Redesigning a nanobody against a Dyella lysozyme inhibitor domain

The starting design is a nanobody that lays its CDR3 loop along a strand of the target, a C-type lysozyme inhibitor domain-containing protein from Dyella, while CDR2 rests on a neighboring hydrophobic patch.

Target sequence: MRIVLLILPMLAGTAAMAETPFLPPVPITDARVVDYRCHAGKSLQVAYYNQRGGQSFARMTVKNEALLFVDTIAASGVKYVAGPYAWWTKGEHGDLYDMTAGPNAAPLIAGCSAMPGK

Starting nanobody: QVQLVESGGGVVQPGRSLRLSCAASGSISSIAAMGWYRQAPGKQRELVASIISVFNSKNYADSVKGRFTISRDNSKNTMYLQMNSLKPEDTAVYYCYALLMRRSSTPDDDDNVYWGQGTQVTVSS

Predicted starting complex, target first:
């Protein structure tokens, strides 16, 4: 509520990263970090965690908040969602969207291309 | 490469406690997950407990829940398994494992799951 409003930015982000009391055992079989160079001099680092034959996850910082994204059904590529955000990859490319900005809004971070690891 | 060294195993009476340690050394990047498996004679290796960093979660096999506690000291790259109220059924070789974070440019045959050599735990009177 009132003081909750002053904390609201963390609430929205923390809800996406909520420490659920029941997170089932997850046999993560692959974990990778990808550095992206994006348009307008922006960059993005994404950590991917994959289960054998199951769910995929992406971790990244959006607006100074670390978020955990979960993959979802997409017509092409891989789409990861967390709260109002979507990270949509196709091959070595990706765009980060704010889904509350409407279907024709420009991505928050556009034109990301994977870079070789450091 | 990475080496995992278990310690803390031994022979104890039922109802007693042991604490296992798993120290990771070598060329360590980020550790995405760590955990303990055990294998009793004639049985398949089974998961005992794990920590998955990205979920900030600890997971336990039903048979050890409430008795075992997994923990991690990130400053030492060391994982622990506190085993309380030990039963004869807990007798096994305990193996630690680690899943390391790799870069996307890493070759296909690059190993990023590592196992320790195992430490024997025997619970008998």
């Amino acid at each position: 509520m009132r003081i909750v409003l002053l904390i609201l930015p963390m609430l929205a982000g923390t809800a996406a990263m909520a420490e659920t009391p029941f997170l089932p055992p997850v046999p993560i079989t692959d974990a990778r970090v990808v550095d992206y160079r994006c348009h307008a001099g922006k960059s993005l680092q994404v950590a991917y965690y994959n289960q054998r034959g199951g769910q995929s996850f992406a971790r990244m910082t959006v607006k100074n908040e670390a978020l955990l994204f979960v993959d979802t059904i997409a017509a092409s590529g891989v789409k990861y969602v967390a709260g109002p955000y979507a990270w949509w990859t196709k091959g070595e490319h990706g765009d980060l969207y704010d889904m509350t900005a409407g279907p024709n809004a420009a991505p928050l971070i556009a034109g990301c291309s994977a870079m070789p690891g450091k | 490469q990475v080496q995992l060294v278990e310690s803390g195993g031994g022979v104890v009476q039922p109802g007693r406690s042991l604490r296992l340690s798993c120290a990771a050394s070598g060329s360590i990047s980020s550790i995405a997950a760590m955990g303990w498996y055990r294998q009793a004679p004639g049985k398949q290796r089974e998961l005992v407990a794990s920590i998955i960093s990205v979920f900030n979660s600890k997971n336990y096999a039903d048979s050890v829940k409430g008795r075992f506690t997994i923990s991690r000291d990130n400053s030492k790259n060391t994982m622990y398994l506190q085993m309380n109220s030990l039963k004869p059924e807990d007798t096994a070789v305990y193996y630690c494992y680690a899943l390391l974070m790799r870069r996307s440019s890493t070759p296909d045959d690059d190993d990023n799951v590592y196992w320790g050599q195992g430490t024997q735990v025997t619970v008998s009177s």

Numbering runs sequentially along each chain, without an antibody scheme. In CDR3, Arg102 and Ser104 pair backbone to backbone with the target's strand from Ala31 to Val33. The binder's Ile52, Phe55 and Leu99 gather around target Ile28.

All structures here are modeled, so read every effect on binding as a prediction. Each design modifies the best one so far, the working design, and replacements are always in the nanobody.

We begin with Val54Ile + Met101Leu. Val54 rests on the target's Tyr49 and Arg59, and Met101 on its Ala31, Arg32, Val33 and Tyr49. The model marks this as probably a far worse binder. No reliable pose emerges. Both replacements stay hydrophobic, so shape may matter at one or both sites.

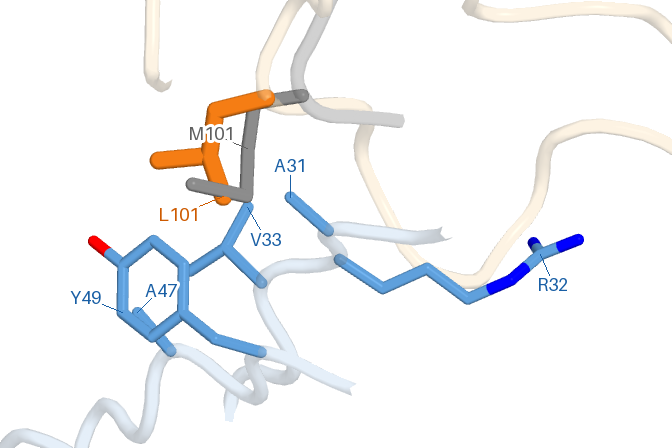
Met101Leu beside target Ala31, Val33 and Tyr49, with the old side chain gray, the new one orange and target residues blue. Only one of the repeated predictions is pictured each time, with dashes for its possible hydrogen bonds; the text follows the consensus of the predictions, so the two can differ.

Val54Thr + Arg102Asp changes that same valine and an arginine that forms a salt bridge with target Asp30 while lying near target Arg32. All told, the variant is predicted to bind more weakly. It has no convincing pose, though an aspartate facing Asp30 could plausibly be repelled.

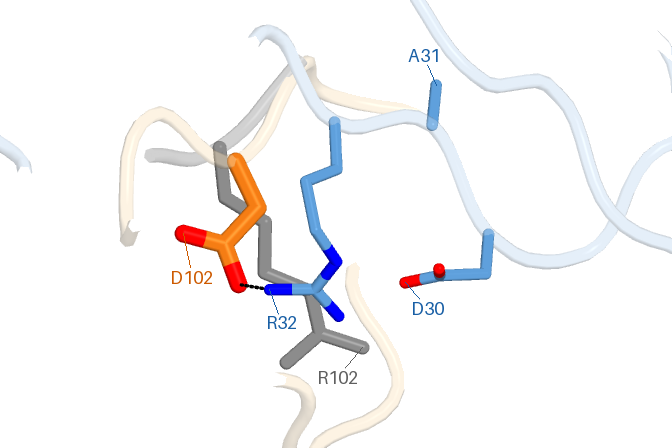
Arg102Asp with target Asp30, Ala31 and Arg32.

Next is Ser50Gln + Phe55Gln, in CDR2. Ser50 has no lasting contact, while Phe55 lies against the target's Leu23, Ile28, Phe57 and Leu68. If tested, this design is expected to come out ahead, and it becomes the working design. Gln50 meets target Pro27 and hydrogen bonds to the backbone of Ile28; Gln55 meets target Phe22 and bonds to the backbone of Leu23. The binder's Ala33, Leu47 and Ile52 also gain contacts. A proline-rich loop leaves backbone groups unpaired, and the glutamines seem well placed to satisfy them.

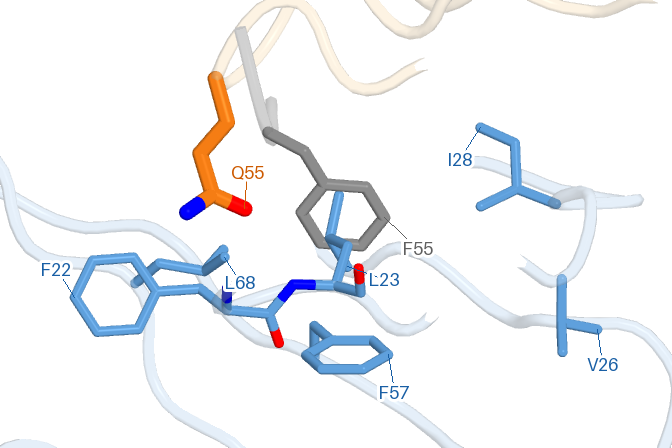
Phe55Gln among target Phe22, Leu23, Ile28, Phe57 and Leu68.

Ser57Asn + Arg102Gln alters a serine that grazes target Leu23 and the arginine paired with target Asp30. The short version: weaker predicted binding. Gln102 keeps the backbone pairing and hydrogen bonds to target Arg32, but the salt bridge is gone. Asn57 only skims the loop, and Gln55 loses its hold there. Either loss could contribute.

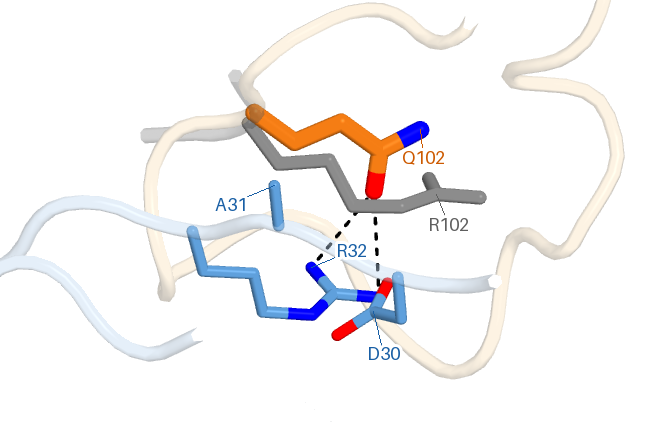
Arg102Gln with target Asp30, Ala31 and Arg32.

In Arg103Trp + Ser105Glu, the old arginine touches target Val33 and forms a salt bridge with Asp35, while the serine brushes target Arg32 and Gly117. The prediction is a worse binder. Trp103 lies against the target's Val33, Asp35 and Lys118, and Glu105 hardly reaches Arg32. The added bulk may not repay the lost charge pair.

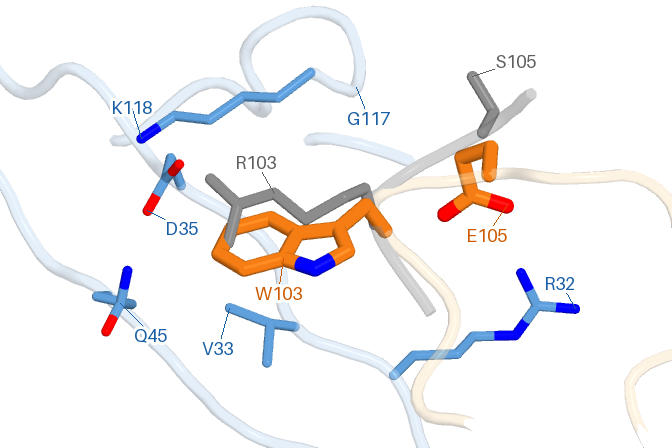
Arg103Trp and Ser105Glu near target Arg32, Val33, Asp35 and Lys118.

Gln50Glu + Ser105Val changes the glutamine bonded to target Ile28 and the same lightly engaged serine. Overall, the variant is computed to bind far more weakly. The model cannot place it with confidence, leaving no contacts to show which replacement is responsible.

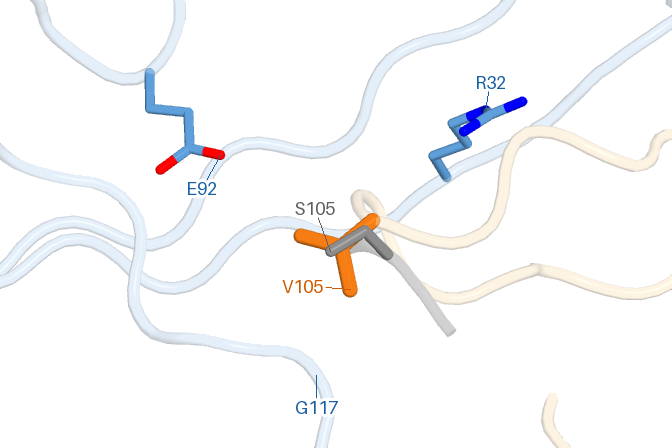
Ser105Val near target Arg32, Glu92 and Gly117.

Ser57Arg + Leu100Val involves two peripheral residues, which just reach target Leu23 and Ala31 respectively. In a test, it would be expected to fall far behind the working design. The new side chains remain peripheral, but binder Ala33 leaves target Ile28, and Gln55 lets go of target Phe22 and the Leu23 backbone. The damage appears indirect, perhaps through altered loop shape.

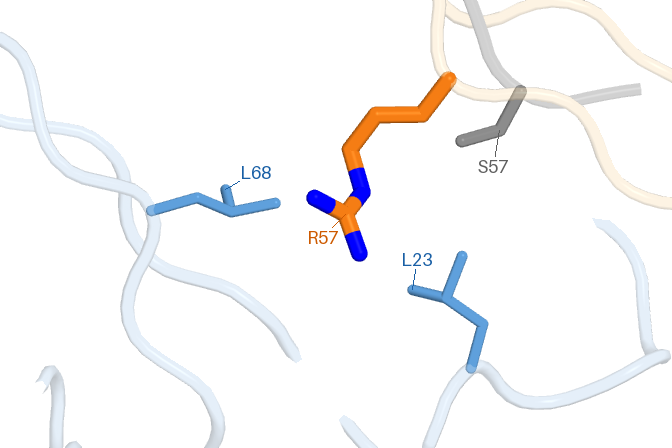
Ser57Arg near target Leu23 and Leu68.

Gln50Lys + Arg102Asp replaces the partners of the target's Ile28 backbone and Asp30 side chain. In brief, predicted binding is much worse. No dependable pose appears, as in the earlier design with Asp102. That fits repulsion from Asp30, although Lys50 may also contribute.

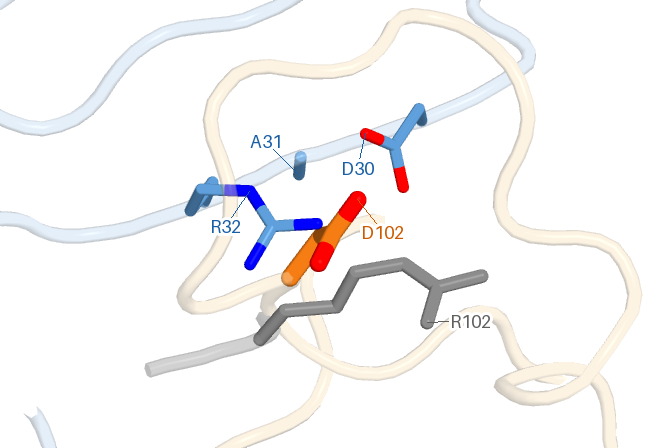
Arg102Asp, overlaid on the working design's pose, with target Asp30, Ala31 and Arg32.

With Leu99Arg + Met101Tyr, the residues changed are a leucine against target Ile28 and Asp30 and the methionine spanning the target's strand and Tyr49. By the model, this is probably a much poorer binder. Its placement is uncertain. A charge beside Ile28 or a large ring against the strand could each be hard to accommodate.

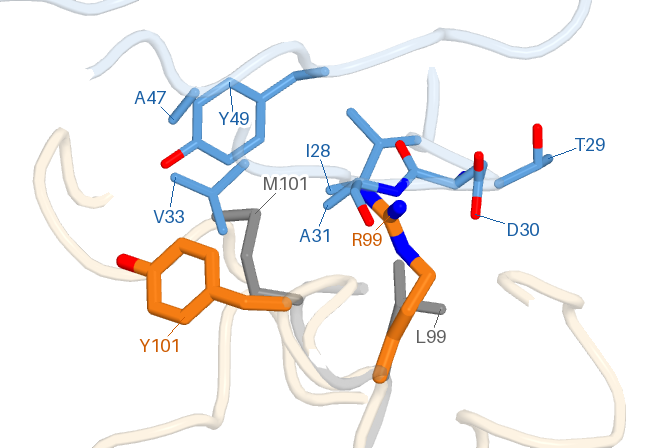
Met101Tyr and Leu99Arg, overlaid on the working design's pose, with target Ile28, Asp30, Val33 and Tyr49.

Then comes Asn59Gln + Ser104Ala. Asn59 covers target Pro25 through Pro27 and bonds to the Val26 backbone; Ser104 uses its own backbone to bond with target Arg32 and Val33. Taken together, the replacements are predicted to weaken binding. Ala104 retains those bonds and adds target Val34, but Gln59 barely meets the loop, and Gln55 loses its hydrogen bond. The looser CDR2 fit is the likelier cause.

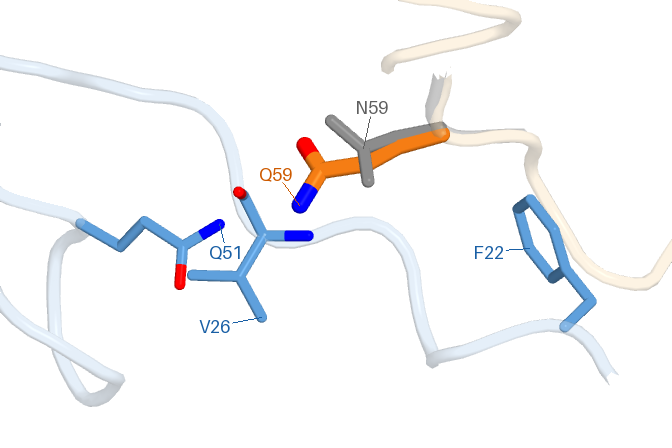
Asn59Gln, with the old binder overlaid on the new pose, near target Phe22, Val26 and Gln51.

Arg102Gln + Arg103Lys + Ser105Gly changes the arginines paired with target Asp30 and Asp35, plus the serine near target Arg32. If tested, it should trail the working design, according to the model. Backbone pairing survives, and Ser104 adds a bond to target Gly117. However, neither salt bridge remains, even with lysine's positive charge, and some packing on target Ile28 and Pro27 goes too, which may explain the decline.

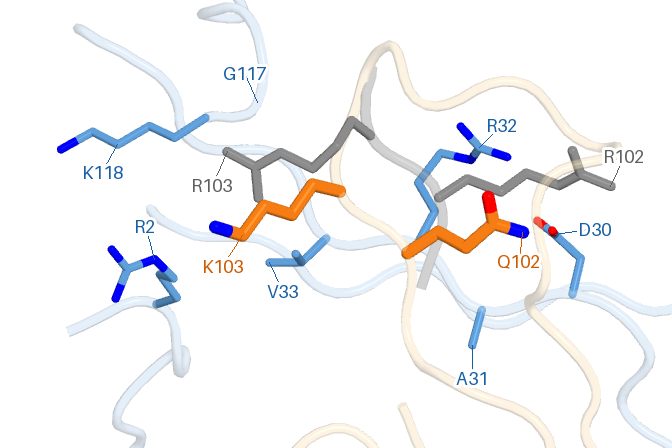
Arg102Gln and Arg103Lys with target Asp30, Arg32, Val33 and Gly117.

In Ile52Leu + Arg103Phe, the isoleucine touches target Leu23 and Ile28, and the arginine touches target Val33 and Asp35. The upshot is likely worse binding in the model. The pose shifts: Leu52 keeps only Ile28, Phe103 keeps only Val33, and Gln55 loses its loop contacts. Ser105 gains target Val34, apparently too little to compensate.

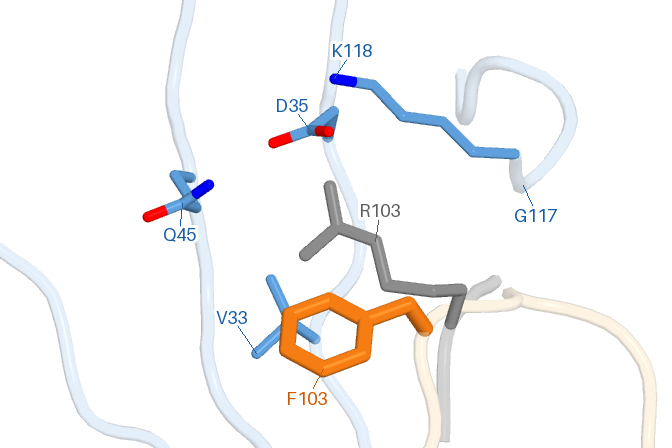
Arg103Phe near target Val33, Asp35 and Lys118.

Gln55Met + Met101Ala alters the glutamine on target Phe22 and Leu23 and the methionine on the target's strand. The model's verdict is probably a far worse binder. It finds no trustworthy pose. Methionine cannot reproduce the amide's hydrogen bond, and alanine may leave a gap over the strand.

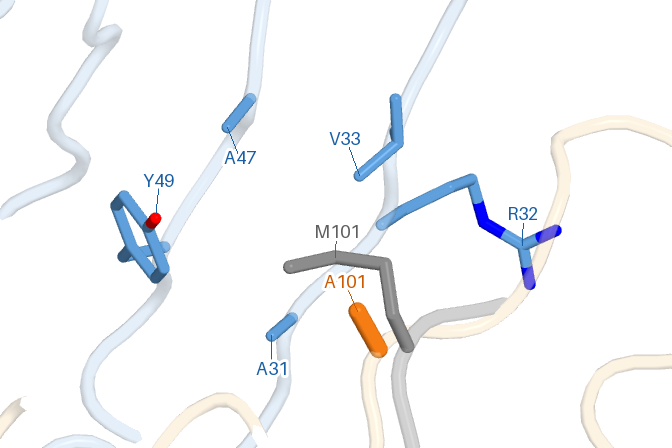
Met101Ala with target Ala31, Arg32, Val33 and Tyr49.

Asn59Trp + Ser104Gly revisits the asparagine bonded to target Val26 and the serine paired with the target's strand. All told, this variant is predicted to bind more strongly, and both replacements carry forward. Trp59 gives up the hydrogen bond but covers target Pro25, Val26 and Pro27, a suitable surface for an aromatic ring. Gly104 keeps the backbone bonds, and its flexibility may help neighboring Ser105 settle against target Val34 and Glu92, as it now does.

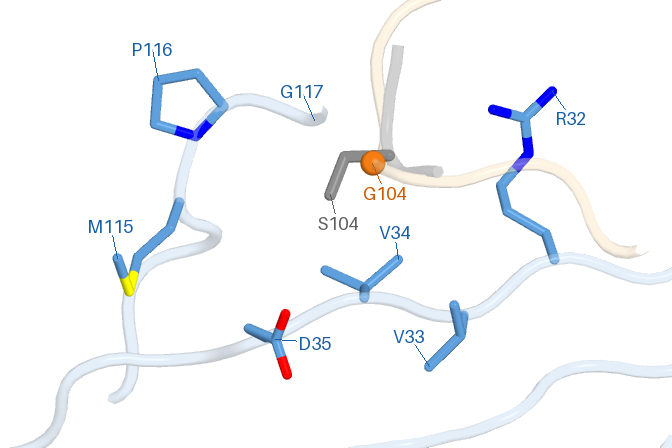
Ser104Gly beside target Arg32, Val33, Val34 and Gly117.

Trp59Asn + Gly104Ser + Ser105Gly restores the two previous residues and changes Ser105, which now hydrogen bonds to target Glu92. Trp59 currently covers the target's prolines, and Gly104 pairs with its strand. Put to a test, this design is expected to finish far behind. Asn59 regains its bond to target Val26 and Ser104 touches target Val34, but Gly105 makes almost no contact. Losing both the ring and the side chain at 105 probably matters.

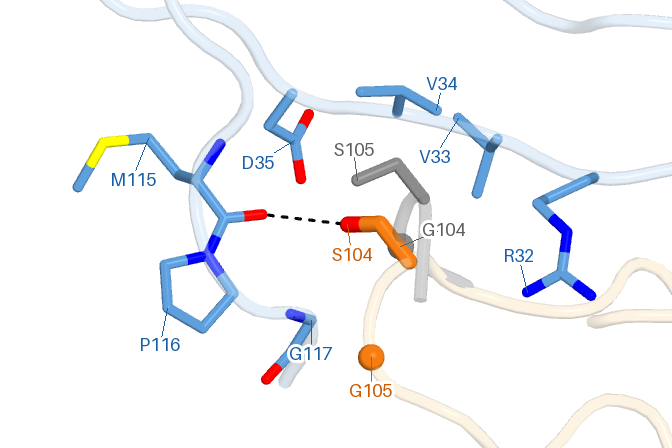
Gly104Ser and Ser105Gly near target Arg32, Val33, Val34 and Gly117.

Gln50Glu + Ser57Pro + Arg102Ile changes the partners of target Ile28 and Asp30, along with a serine skimming target Phe22 and Leu23. The short version: little predicted change, so the working design stays. Glu50 keeps glutamine's contacts, showing that it can fit here. Ile102 preserves the backbone pairing without the salt bridge, and binder Asn112 also loses a bond to Asp30. Pro57 settles against target Phe22, Leu23 and Pro25, possibly offsetting those losses.

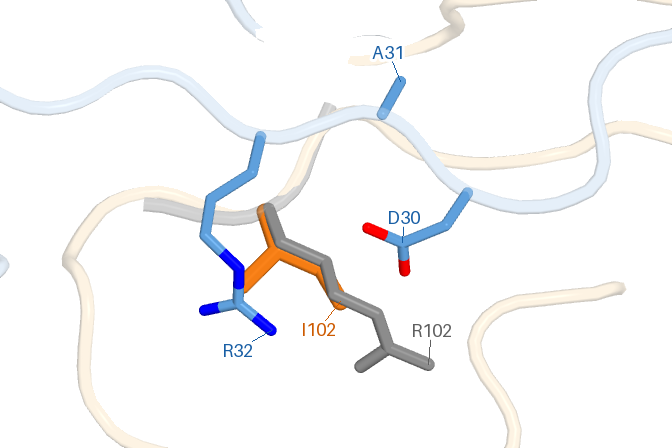
Arg102Ile with target Asp30, Ala31 and Arg32.

In Met101Val + Ser105Phe + Asp111Ser, the methionine spans the target's strand and Tyr49, the serine touches target Val34 and Glu92, and the aspartate has no stable contact. This is predicted to be a better binder, and it becomes the working design. Val101 gives up Tyr49 but still covers target Ala31 through Val33; its branched shape may suit strand pairing better than leucine, tyrosine or alanine. Phe105 spreads across the target's Arg32, Val34, Glu92 and Ala114, a plausible source of the gain, though no replacement is isolated. Ser111 stays clear, and Trp59 trades target Pro25 and Val26 for Arg52.

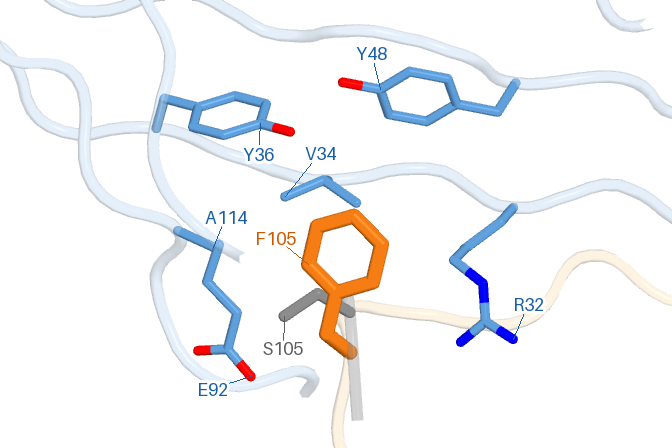
Ser105Phe among target Arg32, Val34, Glu92 and Ala114.

Gln55Phe + Trp59Asn returns two CDR2 positions to their starting residues. Gln55 touches target Phe22 and bonds to the Leu23 backbone, while Trp59 meets target Pro27 and Arg52. On balance, the variant is computed to bind more weakly. Phe55 reaches the target's Phe22, Leu23, Tyr49 and Leu68, and Asn59 bonds to target Val26 again. Glutamine's hydrogen bond and tryptophan's broad face together appear to be worth more.

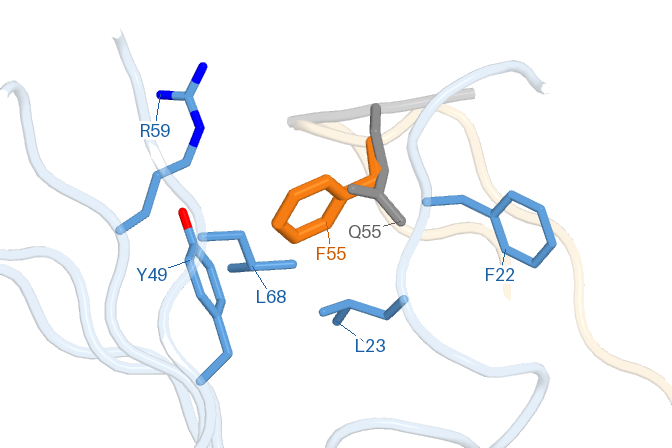
Gln55Phe with target Phe22, Leu23, Tyr49 and Leu68.

The best design overall therefore carries Ser50Gln + Phe55Gln + Asn59Trp + Met101Val + Ser104Gly + Ser105Phe + Asp111Ser. It is predicted to bind far better than the starting nanobody, with a confidently modeled interface.

Final nanobody: QVQLVESGGGVVQPGRSLRLSCAASGSISSIAAMGWYRQAPGKQRELVAQIISVQNSKWYADSVKGRFTISRDNSKNTMYLQMNSLKPEDTAVYYCYALLVRRGFTPDDDSNVYWGQGTQVTVSS

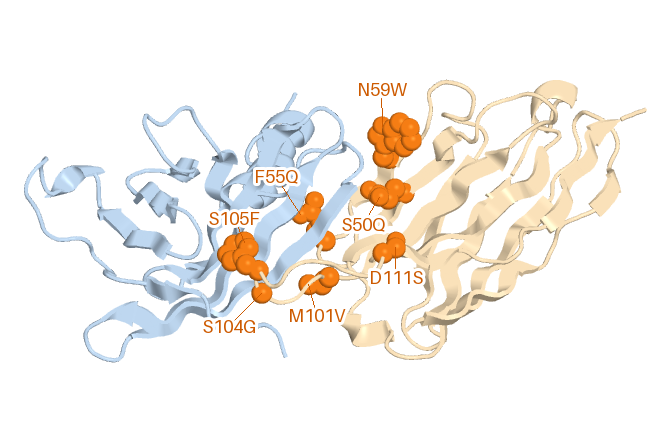
The final complex, with the target pale blue, the binder pale orange and side chains that differ from the start as orange spheres.

The predictions favor a binder that holds both the target's proline-rich loop and the strand after it. On the loop, they favor glutamines at binder positions 50 and 55 to bond with the backbone, tryptophan at 59 against target Pro27, and hydrophobic Ala33, Ile52 and Leu99 around target Ile28.

Along the strand, they favor backbone pairing through binder positions 102 and 104, with compact valine at 101, glycine at 104 and an aromatic ring at 105 over target Val34 and Ala114. Arginine at 102 suits target Asp30, although a design with isoleucine there holds level. Arg103 also stays, but ends up against target Gly117 without its original salt bridge.

The predictions discourage aspartate at 102, glycine at 105, and leucine, tyrosine or alanine at 101, as well as changes that pull Gln55 off the loop. Because every design changes several residues, these preferences are best supported in the combinations shown.